# A β-sheet minibinder against the helical face of an RRM protein

A proline sits in one of the target's helices, offering a small nonpolar ring to an approaching sheet. The target is an RRM domain-containing protein, and the binder was a 94-residue miniprotein. All structures and effects on binding described here were computed, and none was measured.

Target sequence: MRSSAEVRLLVRNIAKGVSSTEIAELFAPFGCDPERIALPRDRRTRRRKGIAYVIVANGRLAAAAIEALQHAVLAEKTVTVEIADERPPKPPRGRRFSAPR

Starting binder: SYYRRSRYGNVTIRRFRVRDANGRELPLFLVIRVPEGRPRRAFLVLDGDYYPASPEQFERLRAALDRSDEELARRAVRILRELTGEDFRLVPAQ

Computed backbone of the complex, before any changes:
């Protein structure tokens, strides 16, 4: 049995210039933790991958965010919102950042 | 305050403060969706509770969208009372 207080959301099709602050504002109604928004980047090109990870407090808020924000337009691009896989994609082998979060 | 529409092209988000019957202040979020080719919808989110507005409630909010933040807030709180059955009051902005 799993106790899942927090839920990780994957947001796709994020425009290059979108800040974590803008994502936090969009997800604020759903209890987003603004300090735990991730905007991963491609290690080769050093460019953002066009996705974001957002943590919300529970499954009910996650379902609400998915329903309310599905196909929202942010910076002229239409995003999608889904429950993330249990693990984020791994970074390429041979490198790690020392600071989690 | 008014969110910038160009960044949230089909979503408007407003935040209000409300007080419940016990005097506790809670954030009330109003999320309004205007997707292309689909009906406009509104959602109220109160302290982790999610309340979709009925079509009639949405129309009352829609009528206030171009008026003032105060009028929109008053309508949102009335709709919150209808949806929850509880007596919430708007906490005025400074």
């Amino acid at each position: 049995m799993r106790s899942s207080a927090e839920v990780r959301l994957l947001v796709r099709n994020i425009a290059k210039g979108v800040s974590s602050t803008e994502i936090a504002e969009l997800f604020a109604p759903f209890g987003c933790d603004p300090e735990r928004i991730a905007l991963p980047r491609d290690r080769r090109t050093r460019r953002r991958k066009g996705i974001a990870y957002v943590i919300v407090a529970n499954g009910r808020l996650a379902a609400a965010a998915i329903e309310a924000l599905q196909h929202a337009v942010l910076a002229e691009k239409t995003v999608t919102v889904e429950i993330a896989d249990e693990r984020p994609p791994k970074p390429p082998r041979g490198r790690r950042f020392s600071a989690p979060r | 305050s008014y969110y910038r529409r160009s960044r949230y092209g089909n979503v408007t988000i407003r935040r209000f403060r409300v007080r419940d019957a016990n005097g506790r202040e809670l954030p009330l979020f109003l999320v309004i969706r205007v997707p292309e080719g689909r009906p406009r919808r509104a959602f109220l989110v109160l302290d982790g509770d999610y309340y979709p507005a009925s079509p009639e409630q949405f129309e009352r909010l829609r009528a206030a969208l171009d008026r003032s933040d105060e009028e929109l807030a008053r309508r949102a709180v009335r709709i919150l009372r209808e949806l929850t059955g509880e007596d919430f009051r708007l906490v005025p902005a400074q």

That proline, target P29, lay under binder I13, F29, V31 and V45. On one side, binder residues 7 to 11 ran along the target strand around V73. On the other, binder R33, R41, F43, D49 and Y50 faced the helix spanning target R60 to L69. Each mutant was compared with the reference, the best design up to that point.

## The first strands and the proline patch

R4Y was predicted to improve binding. The arginine, in the binder's first strand, had no lasting contact with the target, whereas the tyrosine rested against target E25. A broad ring can cover the aliphatic part of a glutamate, which may explain the gain. This mutant became the reference.

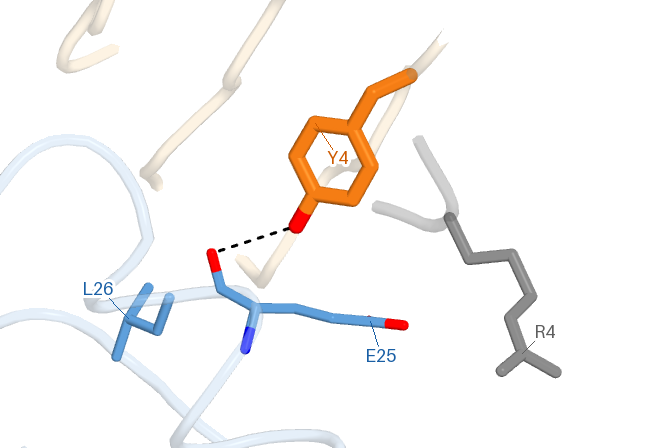
R4Y near target E25 and L26, with the old binder overlaid on the new pose, the old side chain in gray, the new one in orange and target residues in blue. The close-ups each come from a single predicted structure, whose polar contacts are dashed; the text follows the consensus of the predictions, so the two can differ.

With I13W/V45W, computed binding went down sharply. I13, in the binder's second strand, had touched target L26 and P29, and V45, in the fourth, had also met P29. The mutant could not be placed reliably on the target. The tryptophans may have crowded the proline, though neither was tried alone.

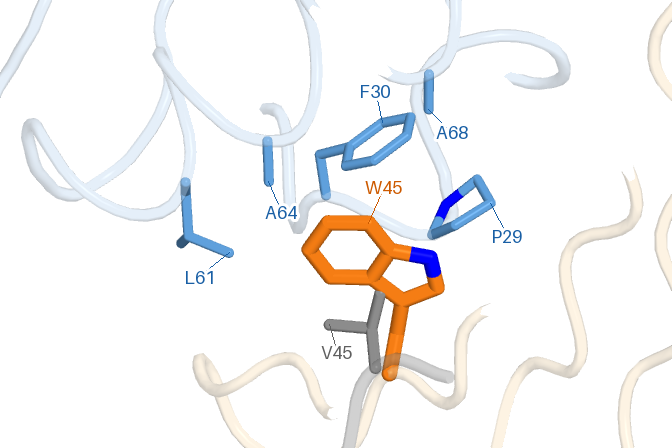
V45W with target P29, F30, L61, A64 and A68.

Y8I left predicted binding essentially unchanged. The isoleucine kept the tyrosine's contacts with target L26 and L74 and added E22 and E25. Binder N10 gained a main-chain hydrogen bond to target V73, and binder R33 touched target A72 while V11 left it. An aliphatic side chain apparently served about as well as the ring, and the reference kept Y8.

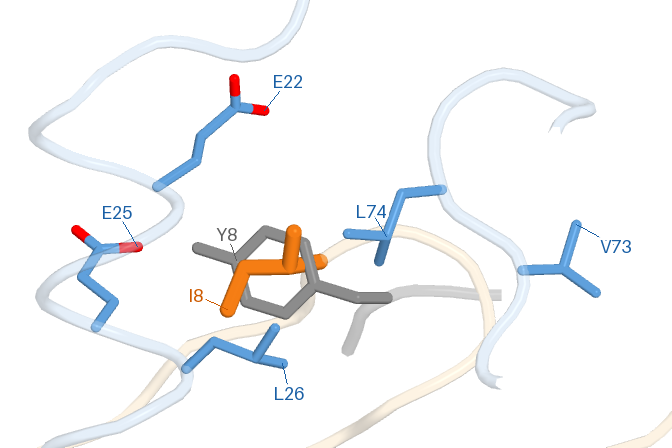
Y8I among target E22, E25, L26, V73 and L74.

N10L/V11Y was computed to be strongly unfavorable. Binder N10, in a loop, had hydrogen-bonded to the backbone of target H71 and V73 and lain against A72 and V73, while V11 touched target L26 and A72. No dependable complex emerged. A leucine side chain cannot hydrogen-bond, and tyrosine needs more room than valine, so either could have been responsible.

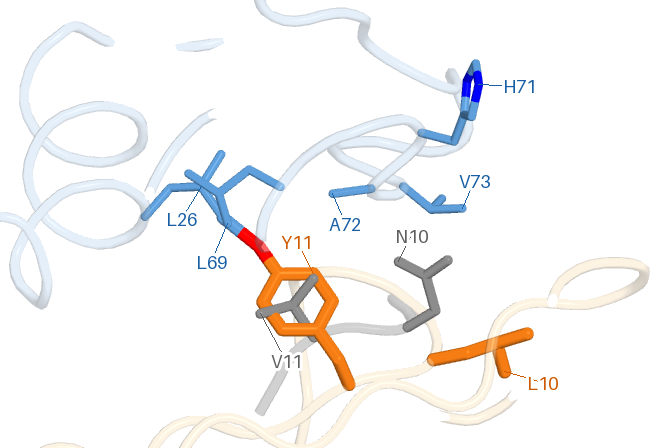
N10L/V11Y beside target L26, H71, A72 and V73.

## The helix end and the neighboring strand

R33F was far inferior by the score. From the binder's third strand, the arginine had hydrogen-bonded to the backbone of target A68, Q70 and H71, where the helix gives way to a loop. Phenylalanine merely leaned on A68. The binder shifted, and its F43 traded target E67 for F30. Exposed carbonyls at a helix end suit a positively charged donor, which the ring could not supply.

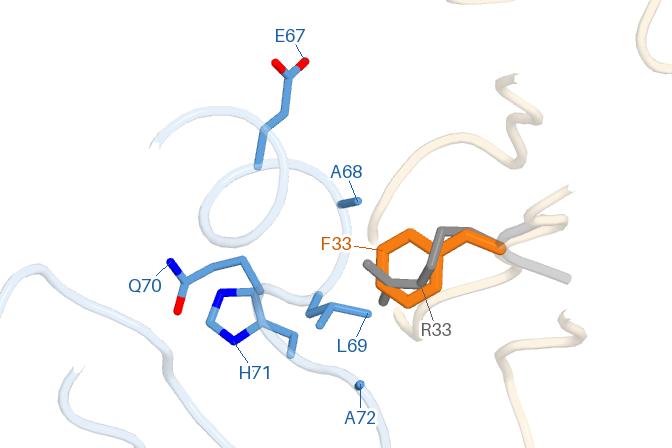
R33F beside target A68, Q70 and H71.

Y4R/V11A was predicted to impair binding severely. Restoring the arginine gave up the contact with target E25, and alanine no longer reached target L26 or A72 as valine had. New contacts from binder R33 to target A72 and binder V45 to target F30 did not compensate. The loss exceeded the earlier gain at position 4, hinting that V11 mattered too, although V11A was not isolated.

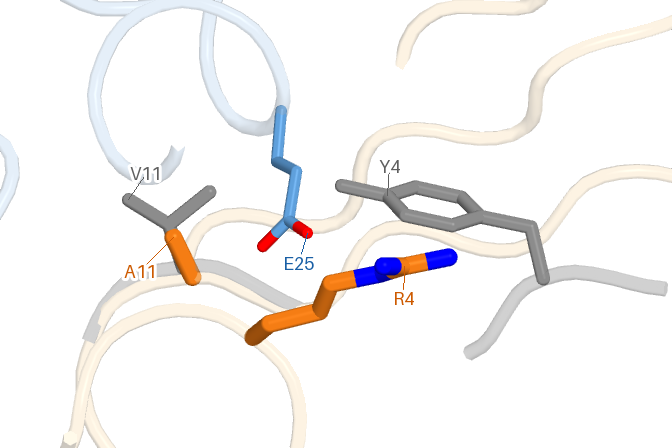
Y4R/V11A near target E25, with the old binder overlaid on the new pose.

Computed binding fell steeply with R33Q. Glutamine kept the hydrogen bond to the backbone of target A68 but lost those to Q70 and H71. Binder N10 also stopped resting on target A72 and V73, and binder F29 left target A28. A shorter, neutral donor seemed insufficient here.

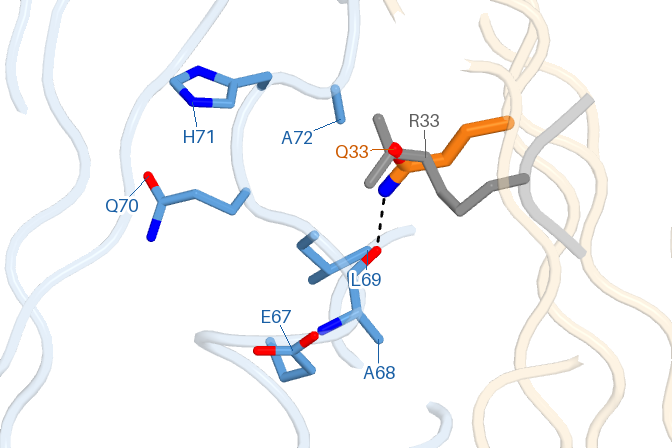
R33Q with target A68, Q70 and H71.

## The face of the long helix

Y50K was computed to be highly unfavorable. The tyrosine, in the binder's fifth strand, had covered target A64 and hydrogen-bonded to E67. Lysine formed a salt bridge with E67 but left A64. An exposed ion pair was probably poor payment for the lost nonpolar contact.

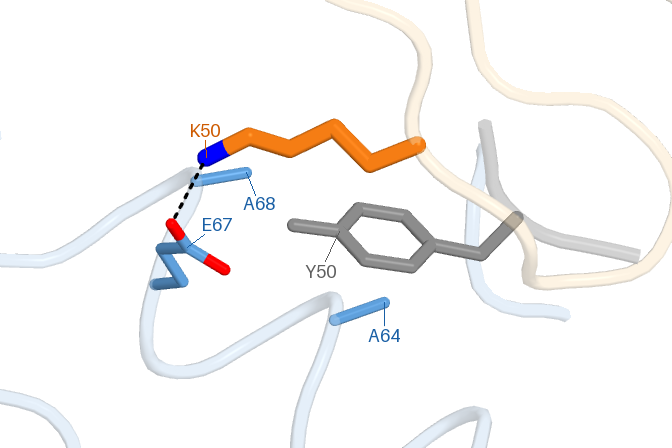
Y50K facing target A64, E67 and A68.

By the score, F43P was greatly inferior. The phenylalanine had lain across target E67 and A68, and without it the binding mode became uncertain. Proline removes both the ring and a backbone NH from the binder's fourth strand, so the sheet itself may have suffered.

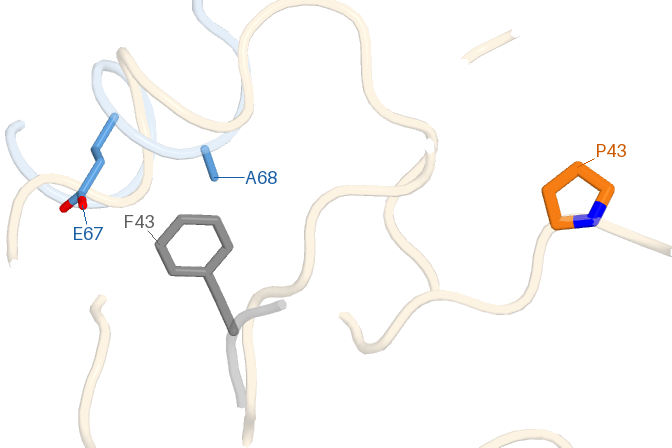
F43P near target E67 and A68, with the mutant overlaid on the earlier design's pose.

## Around the proline and along the helix

V31S was predicted to impair binding greatly. The valine, in the binder's third strand, had sat against target P29, whereas serine made no persistent contact. Binder N10 and V11 both left target A72, and binder R41 lost its salt bridge to target E67, although Y8 gained target A75. A small polar residue probably left the proline poorly covered and loosened the wider fit.

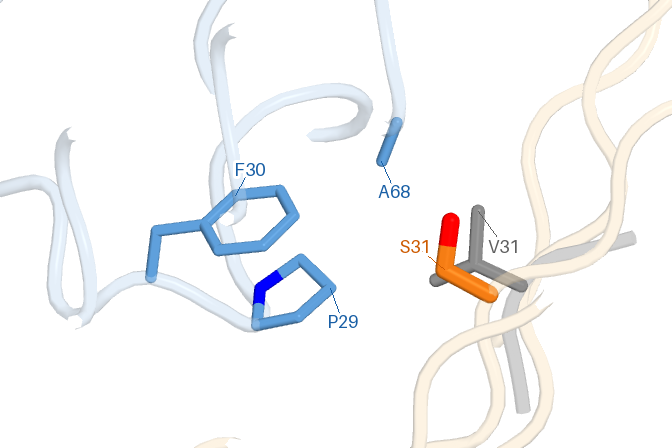
V31S with target P29, F30 and A68.

Computed binding went up with F29W. The binder's tryptophan met the same target residues as the phenylalanine, A28 and P29, while binder V45 lost touch with P29. The contacts alone did not explain the gain, but a broader aromatic face may cover a proline ring better. W29 was carried forward into the new reference.

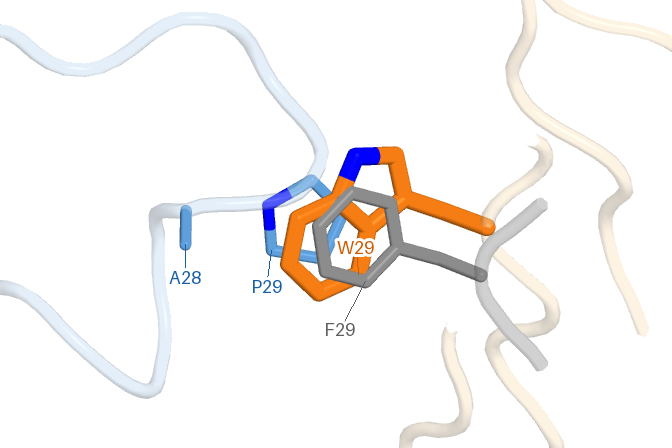
F29W against target A28 and P29.

R33K was inferior by the score. In this reference the arginine bonded to the backbone of target A68 and Q70; lysine bonded to that of E67 and Q70 and leaned on A68. Binder N10 and R38 also gained hydrogen bonds to target H71. These contacts offered no clear reason for the decline, and the reference kept R33.

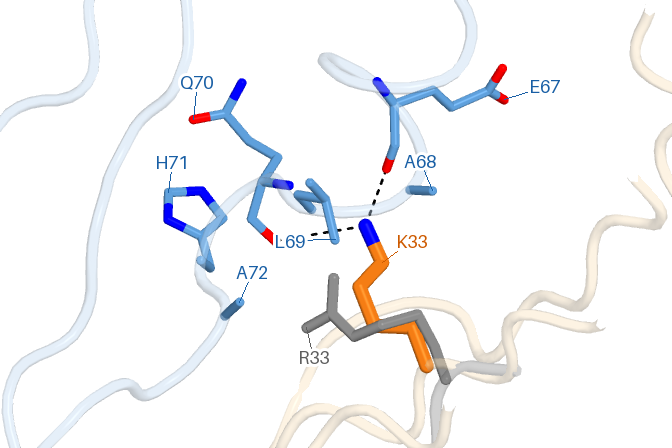
R33K beside target E67, A68 and Q70.

D47L/G48L was computed to be very unfavorable. In this binder loop, D47 had no regular partner on the target, and G48 only grazed target N58 and L61. The mutant's placement was unreliable. Aspartate and glycine often support tight turns, so the leucines may have distorted the loop or crowded the helix.

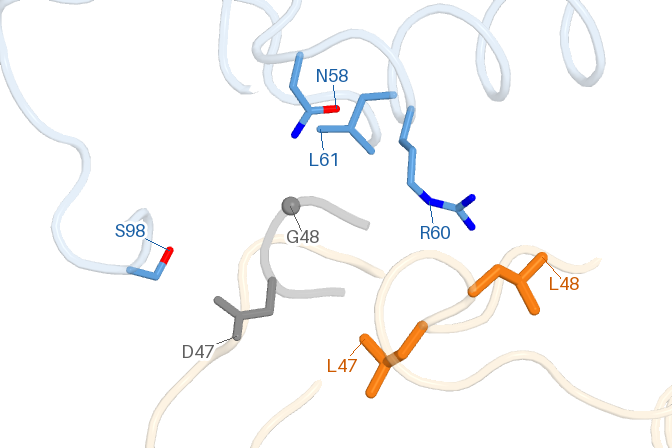
D47L/G48L near target N58, R60 and L61, with the mutant overlaid on the earlier design's pose.

W29I sent computed binding far down. The tryptophan had covered target A28 and P29, and with isoleucine no convincing complex was found. Taken with the phenylalanine result, this suggested that binder position 29 needed a flat aromatic surface and that hydrophobicity alone was not enough.

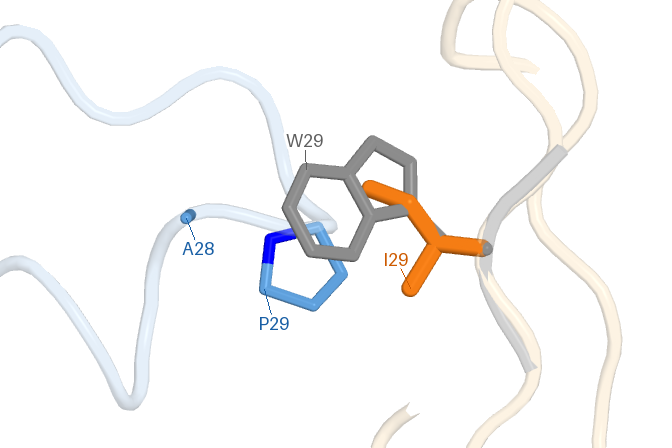
W29I near target A28 and P29, with the mutant overlaid on the earlier design's pose.

## The flanks of the interface

R33K/Y50L was predicted to improve binding. Lysine again replaced the arginine's backbone bond to target A68 with one to E67, kept that to Q70 and leaned on A68. Leucine retained the contacts that the tyrosine now made with target R60 and A64, and added a main-chain hydrogen bond to R60.

The binder settled differently: its Y8 paired with the backbone of target V73, V31 reached target F30, and F43 reached target A64. Binder I13 left target L26, and the salt bridge from binder D49 to target R60 disappeared. Since R33K alone had been unfavorable, the gain probably depended on L50, by itself or together with the lysine. Both substitutions entered the reference.

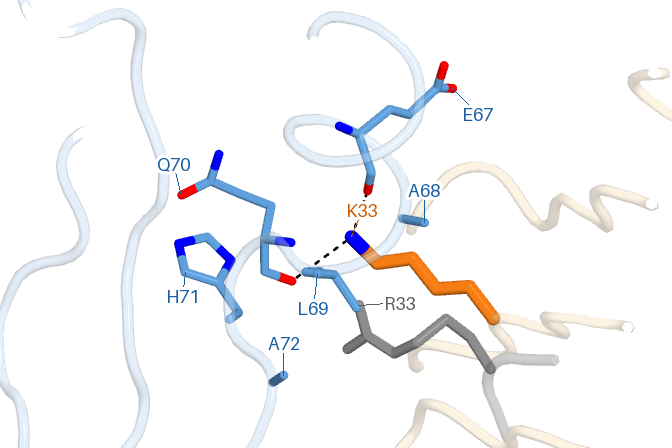
The R33K substitution of R33K/Y50L, with target E67, A68 and Q70.

Y8W/K33R was computed to be unfavorable. Tryptophan kept only target L74, losing the tyrosine's contacts with L26 and V73 and its main-chain bond to V73. Arginine bonded to the backbone of target A68, Q70 and H71, where lysine had used E67 and Q70. The binder moved, and its I13 regained target L26. However, binder R41 no longer lay against target E67, F43 left A64, and L50 lost its bond to R60. Either substitution could have disturbed the fit, and neither was kept.

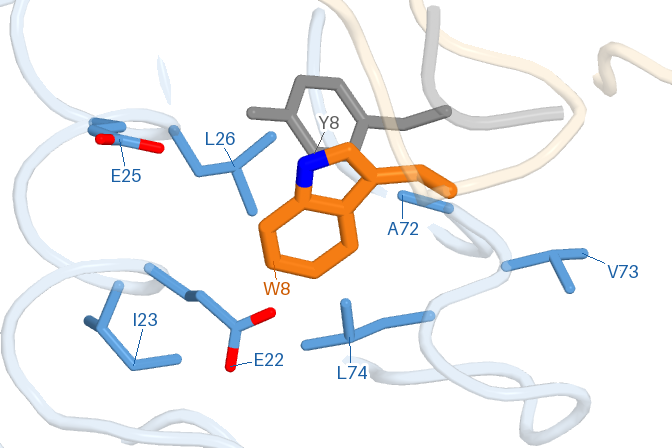
The Y8W substitution of Y8W/K33R, with target L26, V73 and L74.

## The whole interface

The best design was R4Y/F29W/R33K/Y50L, far superior to the start by the score and with a confidently predicted interface.

Final binder: SYYYRSRYGNVTIRRFRVRDANGRELPLWLVIKVPEGRPRRAFLVLDGDLYPASPEQFERLRAALDRSDEELARRAVRILRELTGEDFRLVPAQ

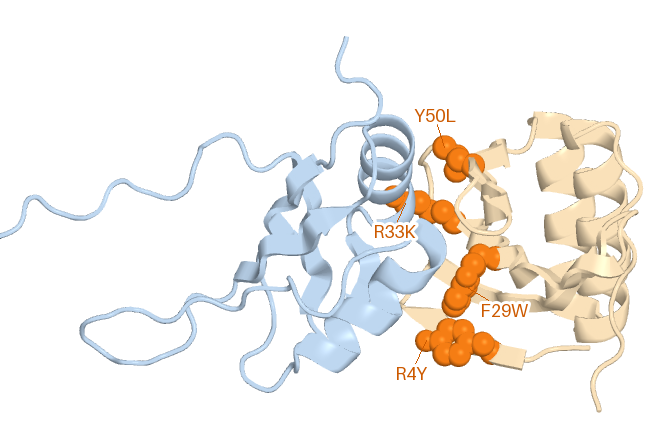
The final complex, with the target in pale blue, the binder in pale orange and side chains that differ from the start as orange spheres.

The predictions favored nonpolar cover for target A28, P29 and F30: a large aromatic at binder position 29, with compact aliphatic residues at 13, 31 and 45. Along the target strand, they favored keeping N10 and V11, with tyrosine or isoleucine at 8. Tyrosine at 4 was favorable when introduced, although its contact with target E25 was not evident in the final model.

At the long helix, the preferred binder had F43 over target A64, E67 and A68, R41 paired with E67, and L50 against R60 and A64. The backbone at the helix end called for a long, positive donor at binder position 33, with arginine favored alongside Y50 and lysine present in the best design alongside L50.

The predictions argued against neutral residues at 33, serine at 31, isoleucine at 29, proline at 43 and lysine at 50. They also disfavored paired bulky substitutions at 10 and 11, at 13 and 45, and in the loop at 47 and 48.